# Designing a minibinder against a tail fibers protein

The binder covers a patch of strands and loops on a tail fibers protein, where lysines and an arginine lie beside nonpolar side chains. It is a helical minibinder of 65 residues.

Target sequence: MSEKIAVVYIGPKPVKKDTLTGSRTLFPRLEPVHVDSALAWQLLAFPEVWVRHEELDGVLKKQQQDEQLRQAQQEQERALAAREEAESSFVVPVNGENVDLSKLTSARLATLCEAEELNIHKDPKETADAFRIRVREAFRRRVAETEQHGGTD

Starting binder: SHEFWDKRAAKLLPETREIYEEGRALIDYLKRKYADAGPEVKDAIDEMEDILFDYVLLPLKRQRQ

Folding the sequences together gives this model.
């Protein structure tokens, strides 16, 4: 008399056919299938694909925990990348409108600084890119000072 | 996504991994080409996929070290 063991397929296919042992038994995803114990031991040698039914809840909880940790790390990495992109951006708010300083010549940057009363002038030894960075930081400082008085609700 | 199976495939010897990857690509091509075929054709392609996993991917000698 053969003993039956409940075995569960945990992989990504909707239905897995057992071509490993040659049984051709169909394993719908996450559904217990009772199979002969000799067959079960061969399948259970591959715990990433088949598990015993009584182990299923533990395996699913661990997979959920691992996925949650992966997503939290991914979210943290995404937030860090967004902060670094914002730090490197040349788009600044000027009177409520966004201005891309990277599209301005040094002459137009100087005109903008005068119009906004920033008292910033390009040093003759300074590159246009270095000047553009100083202008960006000046606008960022002004925005930060304005937001110090901006409260929460 | 093939991420589940690809994790195990990363442990294969290089030649065996290439066989798996070529088999994977063939099966994905057949699934696209015969997406509108009847159930017998789809069942055959699904069985080819199961055979790829069971004969090439799962019962492999593991790399030692």
């Amino acid at each position: 008399m053969s003993e039956k063991i409940a075995v569960v397929y945990i992989g990504p296919k909707p239905v897995k056919k057992d071509t490993l042992t040659g049984s051709r038994t169909l394993f719908p995803r996450l559904e217990p299938v009772h199979v002969d114990s000799a067959l079960a031991w061969q399948l259970l040698a591959f715990p990433e694909v088949w598990v015993r039914h009584e182990e299923l809840d533990g395996v699913l909880k661990k997979q959920q925990q691992d996925e949650q940790l992966r997503q939290a790390q991914q979210e943290q990495e995404r937030a860090l990348a967004a902060r670094e992109e914002a730090e490197s951006s040349f788009v600044v708010p000027v009177n409520g409108e966004n201005v891309d300083l990277s599209k301005l010549t040094s002459a137009r940057l100087a005109t903008l600084c005068e119009a906004e009363e920033l008292n910033i002038h390009k040093d003759p030894k300074e590159t246009a890119d270095a000047f553009r960075i100083r202008v960006r930081e000046a606008f960022r400082r002004r925005v930060a000072e304005t937001e110090q008085h901006g409260g929460t609700d | 996504s093939h991420e589940f199976w690809d994790k195990r495939a990363a442990k294969l010897l290089p030649e065996t991994r290439e066989i798996y990857e070529e088999g994977r690509a063939l099966i994905d091509y057949l699934k696209r080409k015969y997406a509108d075929a009847g159930p017998e054709v789809k069942d055959a392609i699904d069985e080819m996929e199961d055979i790829l996993f069971d004969y090439v991917l799962l019962p492999l000698k593991r790399q030692r070290q």

All structures and effects on binding here come from computational prediction rather than laboratory measurement.

At the start, the binder's third helix runs along target Lys13, Lys16, Lys17, Thr19 and Leu20, while its first helix lies near target Pro12, Phe46, Glu48 and Val49. Each trial makes one mutation in the current lead, initially the starting binder.

## 1. Arg64 to Ala

Binder Arg64, at the end of the third helix, makes no lasting contact with the target. With Ala there, the binder's hold is predicted to stay about the same, and the lead is unchanged. Ala64 makes no contact either, which probably explains the tolerance.

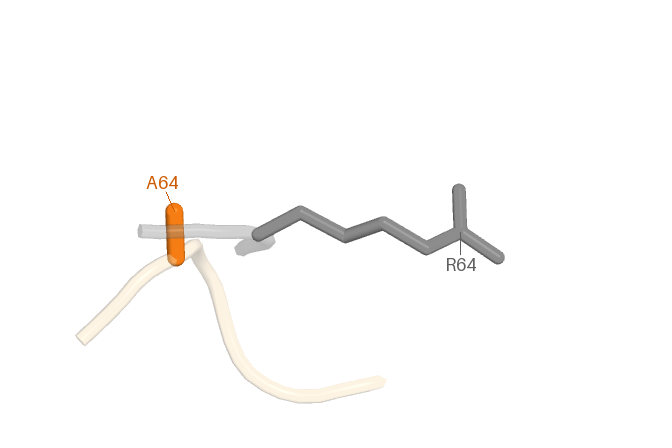
Arg64 to Ala, with the old side chain gray and the new one orange; target residues, blue in these close-ups, are too distant to appear here. These views use one predicted model apiece and draw its polar contacts as dashes; only those that persist from model to model count as bonds in the text.

## 2. Glu49 to Tyr

Binder Glu49, in the third helix, rests against target Lys13 and forms a salt bridge with it. Predicted binding is greatly diminished in the mutant, which is dropped. The model cannot place it reliably, so its contacts are unknown. Replacing the lysine's charge partner with a bulky neutral ring is a plausible cause.

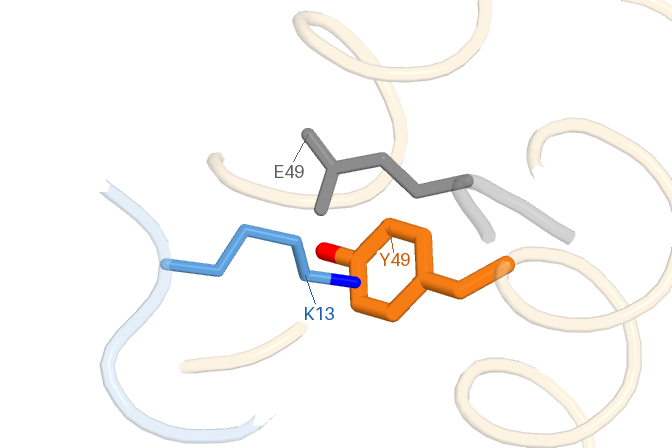
Glu49 to Tyr beside target Lys13, with the variant overlaid on the earlier design's pose.

## 3. Pro59 to Lys

Binder Pro59, in the third helix, only grazes target Phe46. The Lys variant is predicted to be better able to bind and becomes the current lead.

Lys59 has no stable contact itself, but the binder shifts. Its Leu57 now meets target Phe46 and Val49, and its Leu58 reaches target Leu20, while binder Arg8 leaves target Phe46. Proline disrupts helical hydrogen bonding, so its removal may let the helix seat these leucines better.

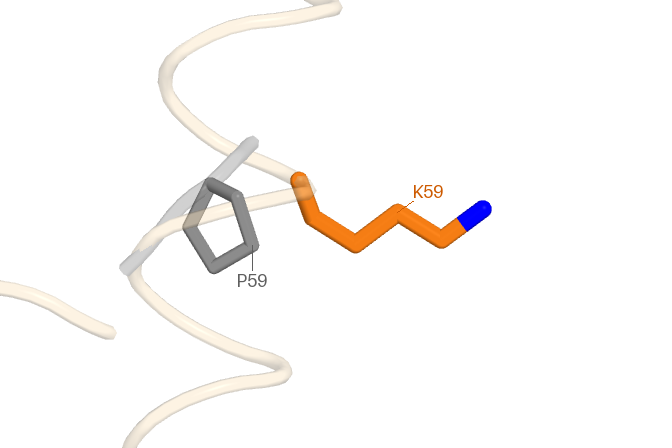
Pro59 to Lys, with the old binder overlaid on the new pose and no target residue near enough to draw.

## 4. Phe53 to Glu

Binder Phe53, in the third helix, lies against target Lys13. Compared with the current lead, Glu produces tighter predicted binding, and this variant takes over, keeping Lys59. Glu53 forms a salt bridge with target Lys16, and binder Phe4 gains contact with target Val49. A carboxylate probably suits these lysines better than an aromatic ring does.

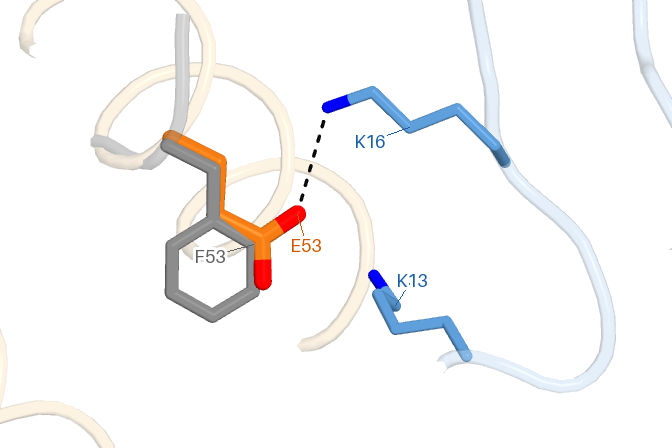
Phe53 to Glu, with target Lys13 and Lys16.

## 5. Asp50 to Gln

Binder Asp50, in the third helix, forms salt bridges with target Lys13 and Lys16, and hydrogen bonds involving backbone atoms with target Lys16, Lys17 and Thr19. With Gln present, the hold is expected to loosen, so Asp stays. Gln50 still touches target Lys13 and hydrogen bonds to Lys16 and the Lys17 backbone. Its neutral amide cannot form salt bridges, though, and its extra length may also matter.

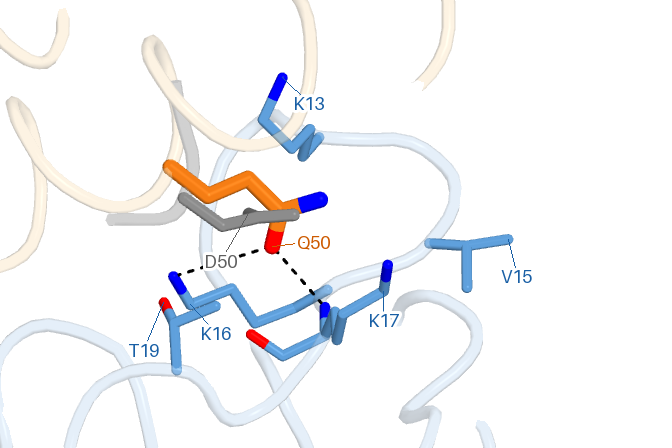
Asp50 to Gln, with target Lys13, Lys16, Lys17 and Thr19.

## 6. Arg24 to Met

The binder's own Arg24, in the second helix, has no regular contact with the target. Predicted binding is roughly preserved in the mutant, and the lead stands. Met24 also stays clear of the target, so the charge here seems to matter little.

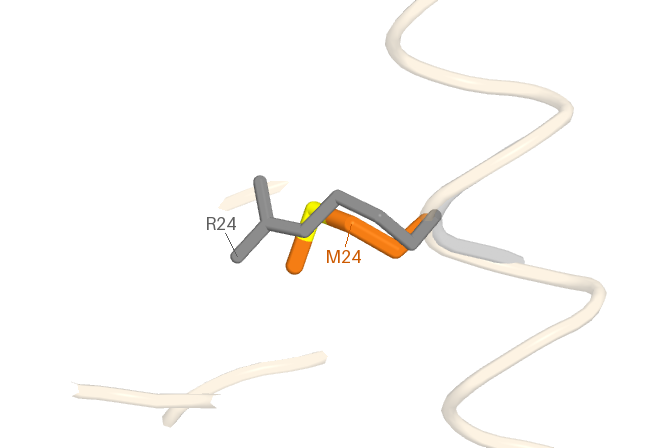
Binder Arg24 to Met, with no target residue within drawing range.

## 7. Glu18 to Ala

Binder Glu18 also sits in the second helix, off the interface. The Ala variant is modelled as about equally able to bind and is not kept. Ala18 gains no contact. The salt bridge from binder Glu53 to target Lys16 disappears, suggesting that this exact pairing is dispensable.

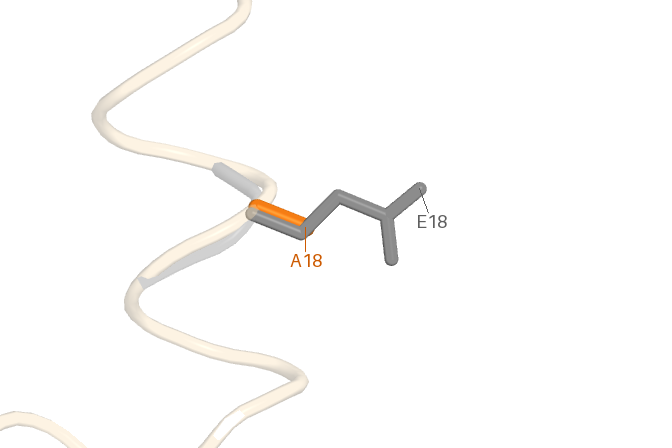
Glu18 to Ala, too far from the target for any of its residues to appear.

## 8. Arg8 to Trp

Binder Arg8, in the first helix, leans on target Glu48. Against the current lead, Trp produces roughly equivalent predicted binding, and Arg stays. Trp8 leans on the same glutamate. The lead has no salt bridge here to lose, which may be why a large neutral side chain serves as well.

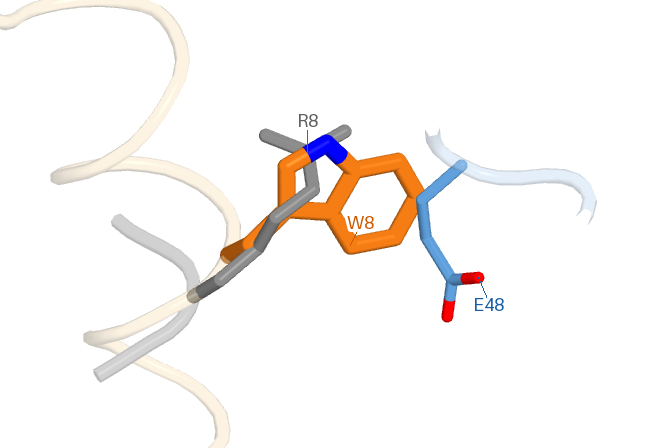
Arg8 to Trp beside target Glu48.

## 9. Asp54 to Tyr

Binder Asp54, in the third helix, forms a salt bridge with target Lys16 and hydrogen bonds to Thr19 and the backbone of Thr19 and Leu20. It also sits near the like charge of target Asp18. With Tyr in place, the hold is predicted to loosen sharply, and the mutation is discarded.

Tyr54 touches target Leu20 and Phe46 and hydrogen bonds to Trp50. These contacts apparently cannot replace a small carboxylate that engages both a lysine and the loop backbone.

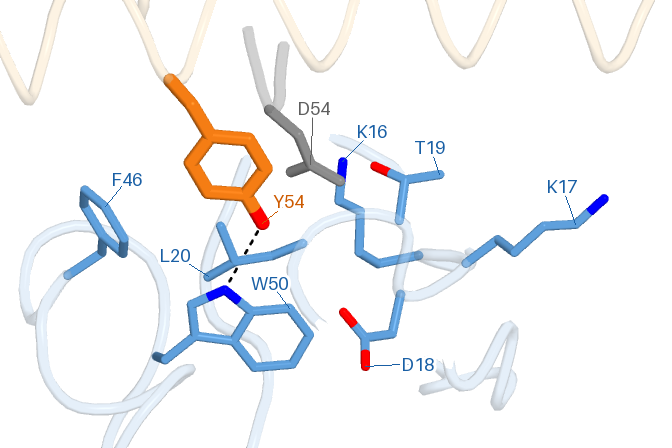
Asp54 to Tyr, with target Lys16, Thr19, Leu20, Phe46 and Trp50.

## 10. Trp5 to Met

Binder Trp5, in the first helix, rests on target Val49. The mutant largely preserves computed binding and does not replace the lead. Met5 makes no lasting contact, so the ring seems to contribute little, although a new salt bridge from binder Glu53 to target Lys13 could offset its loss.

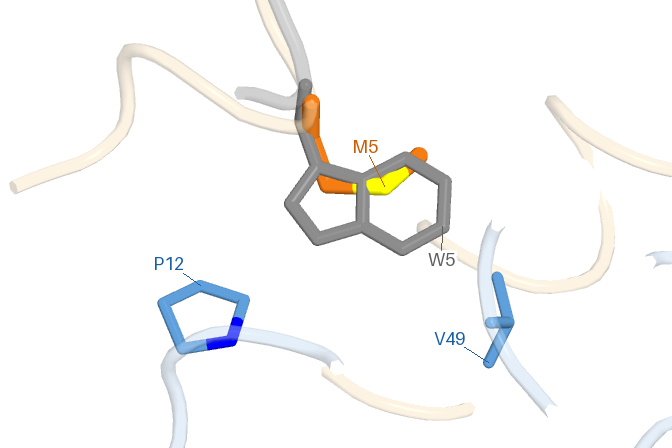
Trp5 to Met, with target Pro12 and Val49.

## 11. Asp50 to Asn

Binder Asp50 pairs with the charges of target Lys13 and Lys16 and hydrogen bonds to the Lys17 backbone. The Asn variant is expected to be less able to bind and is set aside. Asn50 hydrogen bonds to target Lys13 and Lys16 and touches Thr19, but forms no salt bridge. Since Asn nearly matches Asp in size, missing charge is the likeliest explanation for both this result and the Gln one.

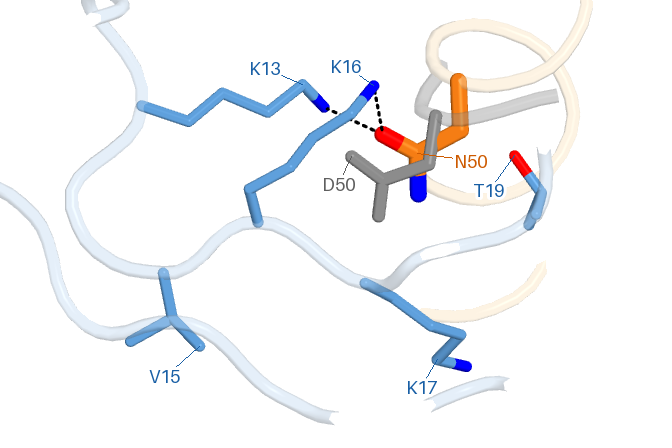
Asp50 to Asn, with target Lys13, Lys16, Lys17 and Thr19.

## 12. Asp54 to Leu

Binder Asp54 links target Lys16 with the loop at Thr19 and Leu20. Relative to the current lead, Leu produces far looser predicted binding, so Asp remains. Leu54 keeps only a contact with target Leu20. Leu is much smaller than Tyr, so the shared loss of charge and backbone hydrogen bonds explains the results better than bulk alone.

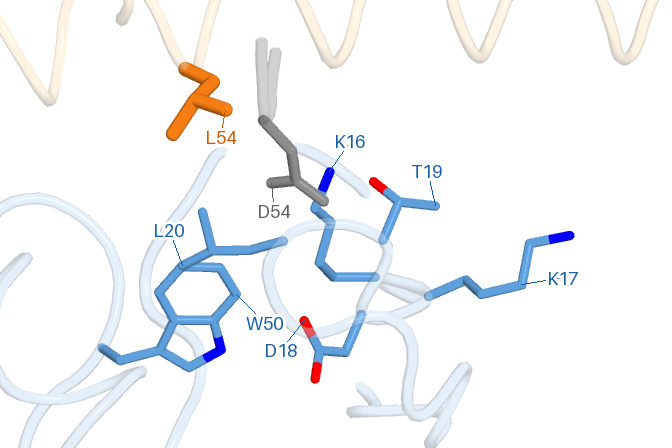
Asp54 to Leu, with target Lys16, Asp18, Thr19 and Leu20.

## 13. Glu53 to Val

Binder Glu53 forms a salt bridge with target Lys16. With Val there, the modelled hold loosens, and the lead keeps Glu. Val53 touches the lysine without complementing its charge, and binder Leu57 loses contact with target Leu20. As with Phe, nonpolar contact seems to be worth less here than a negative charge.

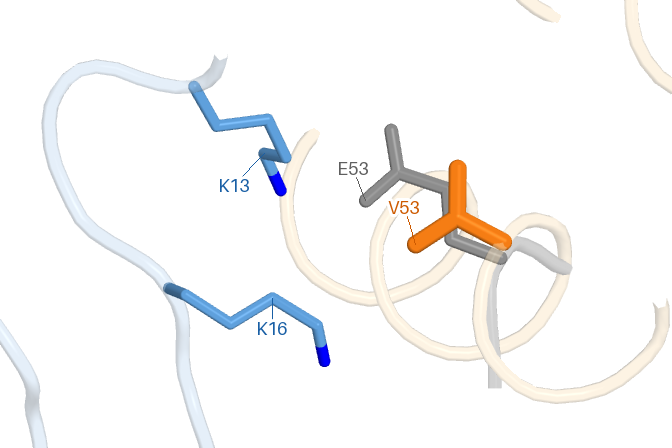
Glu53 to Val, with target Lys13 and Lys16.

## 14. Glu47 to Arg

Binder Glu47, in the third helix, lies along target Lys17 and forms salt bridges with it and with target Arg24. Predicted binding is severely diminished in the mutant, which is not retained. Arg47 loses these pairings and brings a positive charge near target Lys17, probably turning attraction into repulsion.

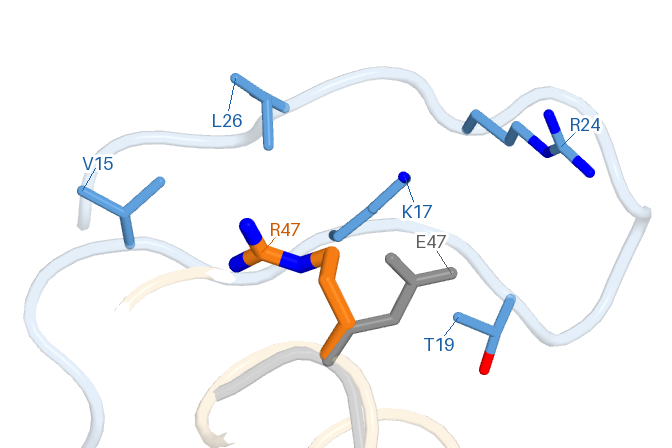
Glu47 to Arg, with target Lys17, Thr19 and Arg24.

## 15. Asp46 to Glu

Binder Asp46, in the third helix, hydrogen bonds through its backbone to target Lys13. The Glu variant is predicted to bind about as well, leaving the lead unchanged. Glu46 keeps that bond and adds a salt bridge to the lysine. Binder Glu49 and Asp50 already pair with it, so another partner may add little.

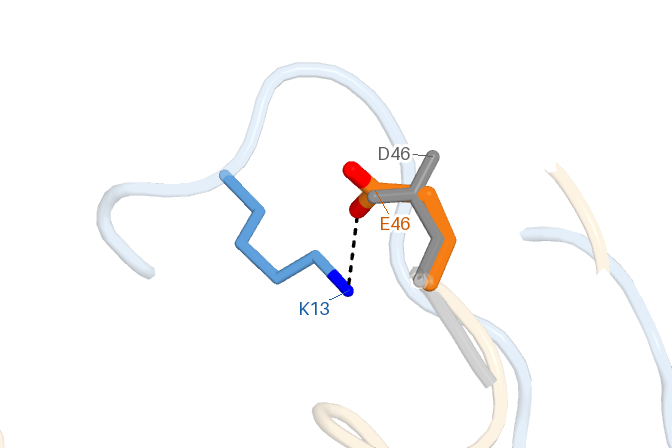
Asp46 to Glu beside target Lys13.

## 16. Glu53 to Lys

Binder Glu53 pairs with target Lys16. Compared with the current lead, Lys produces much looser predicted binding and is not adopted. Lys53 only brushes target Lys13, and binder Asp50 loses its backbone hydrogen bond to target Lys16. Charge plausibly explains the whole series here: negative is favored, neutral less so, and positive least.

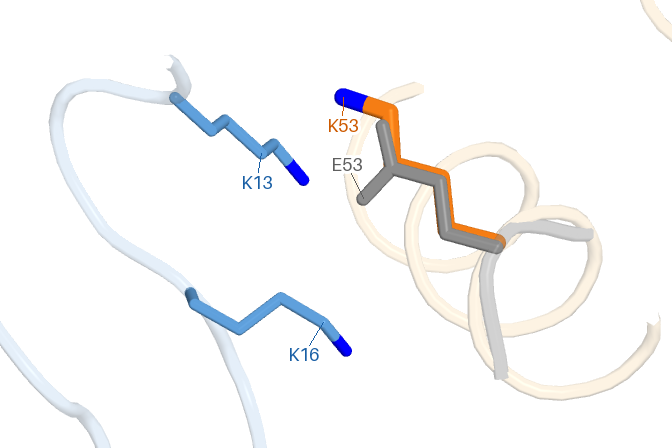
Glu53 to Lys, with target Lys13 and Lys16.

## The final design

The best design comes from trial 4 and carries Pro59 to Lys and Phe53 to Glu. It is predicted to bind far better than the starting binder, with a confidently modelled interface.

Final binder: SHEFWDKRAAKLLPETREIYEEGRALIDYLKRKYADAGPEVKDAIDEMEDILEDYVLLKLKRQRQ

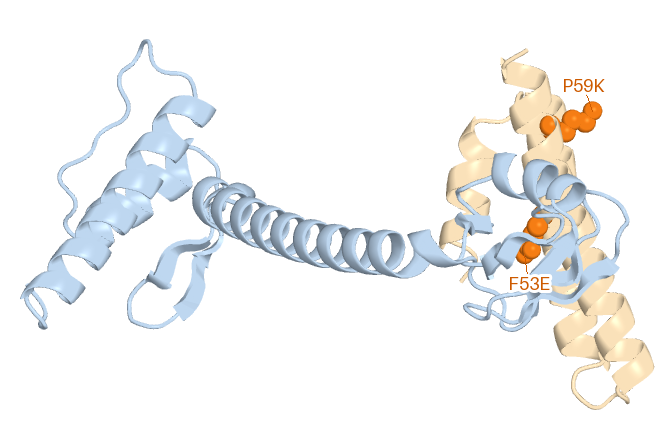
The final complex, with the target pale blue, the binder pale orange and the side chains that differ from the start as orange spheres.

## What this target wants from a binder

The predictions favor an acidic helix face against target Lys13, Lys16, Lys17 and Arg24, carried by binder Glu47, Glu49, Asp50, Glu53 and Asp54. The short carboxylates at binder positions 50 and 54 also hydrogen bond to the target's backbone. Further along, the favored pose has no proline at binder position 59 and seats binder Leu57 and Leu58 on the nonpolar patch formed by target Leu20, Phe46 and Val49, although neither leucine is tested directly.

The substitutions tried at binder positions 5, 8, 18, 24, 46 and 64 make little predicted difference. The predictions disfavor neutral replacements for the key acids, even similarly shaped amides. The largest predicted losses come from Tyr at binder position 49, Tyr or Leu at 54, and a positive charge at 47 or 53.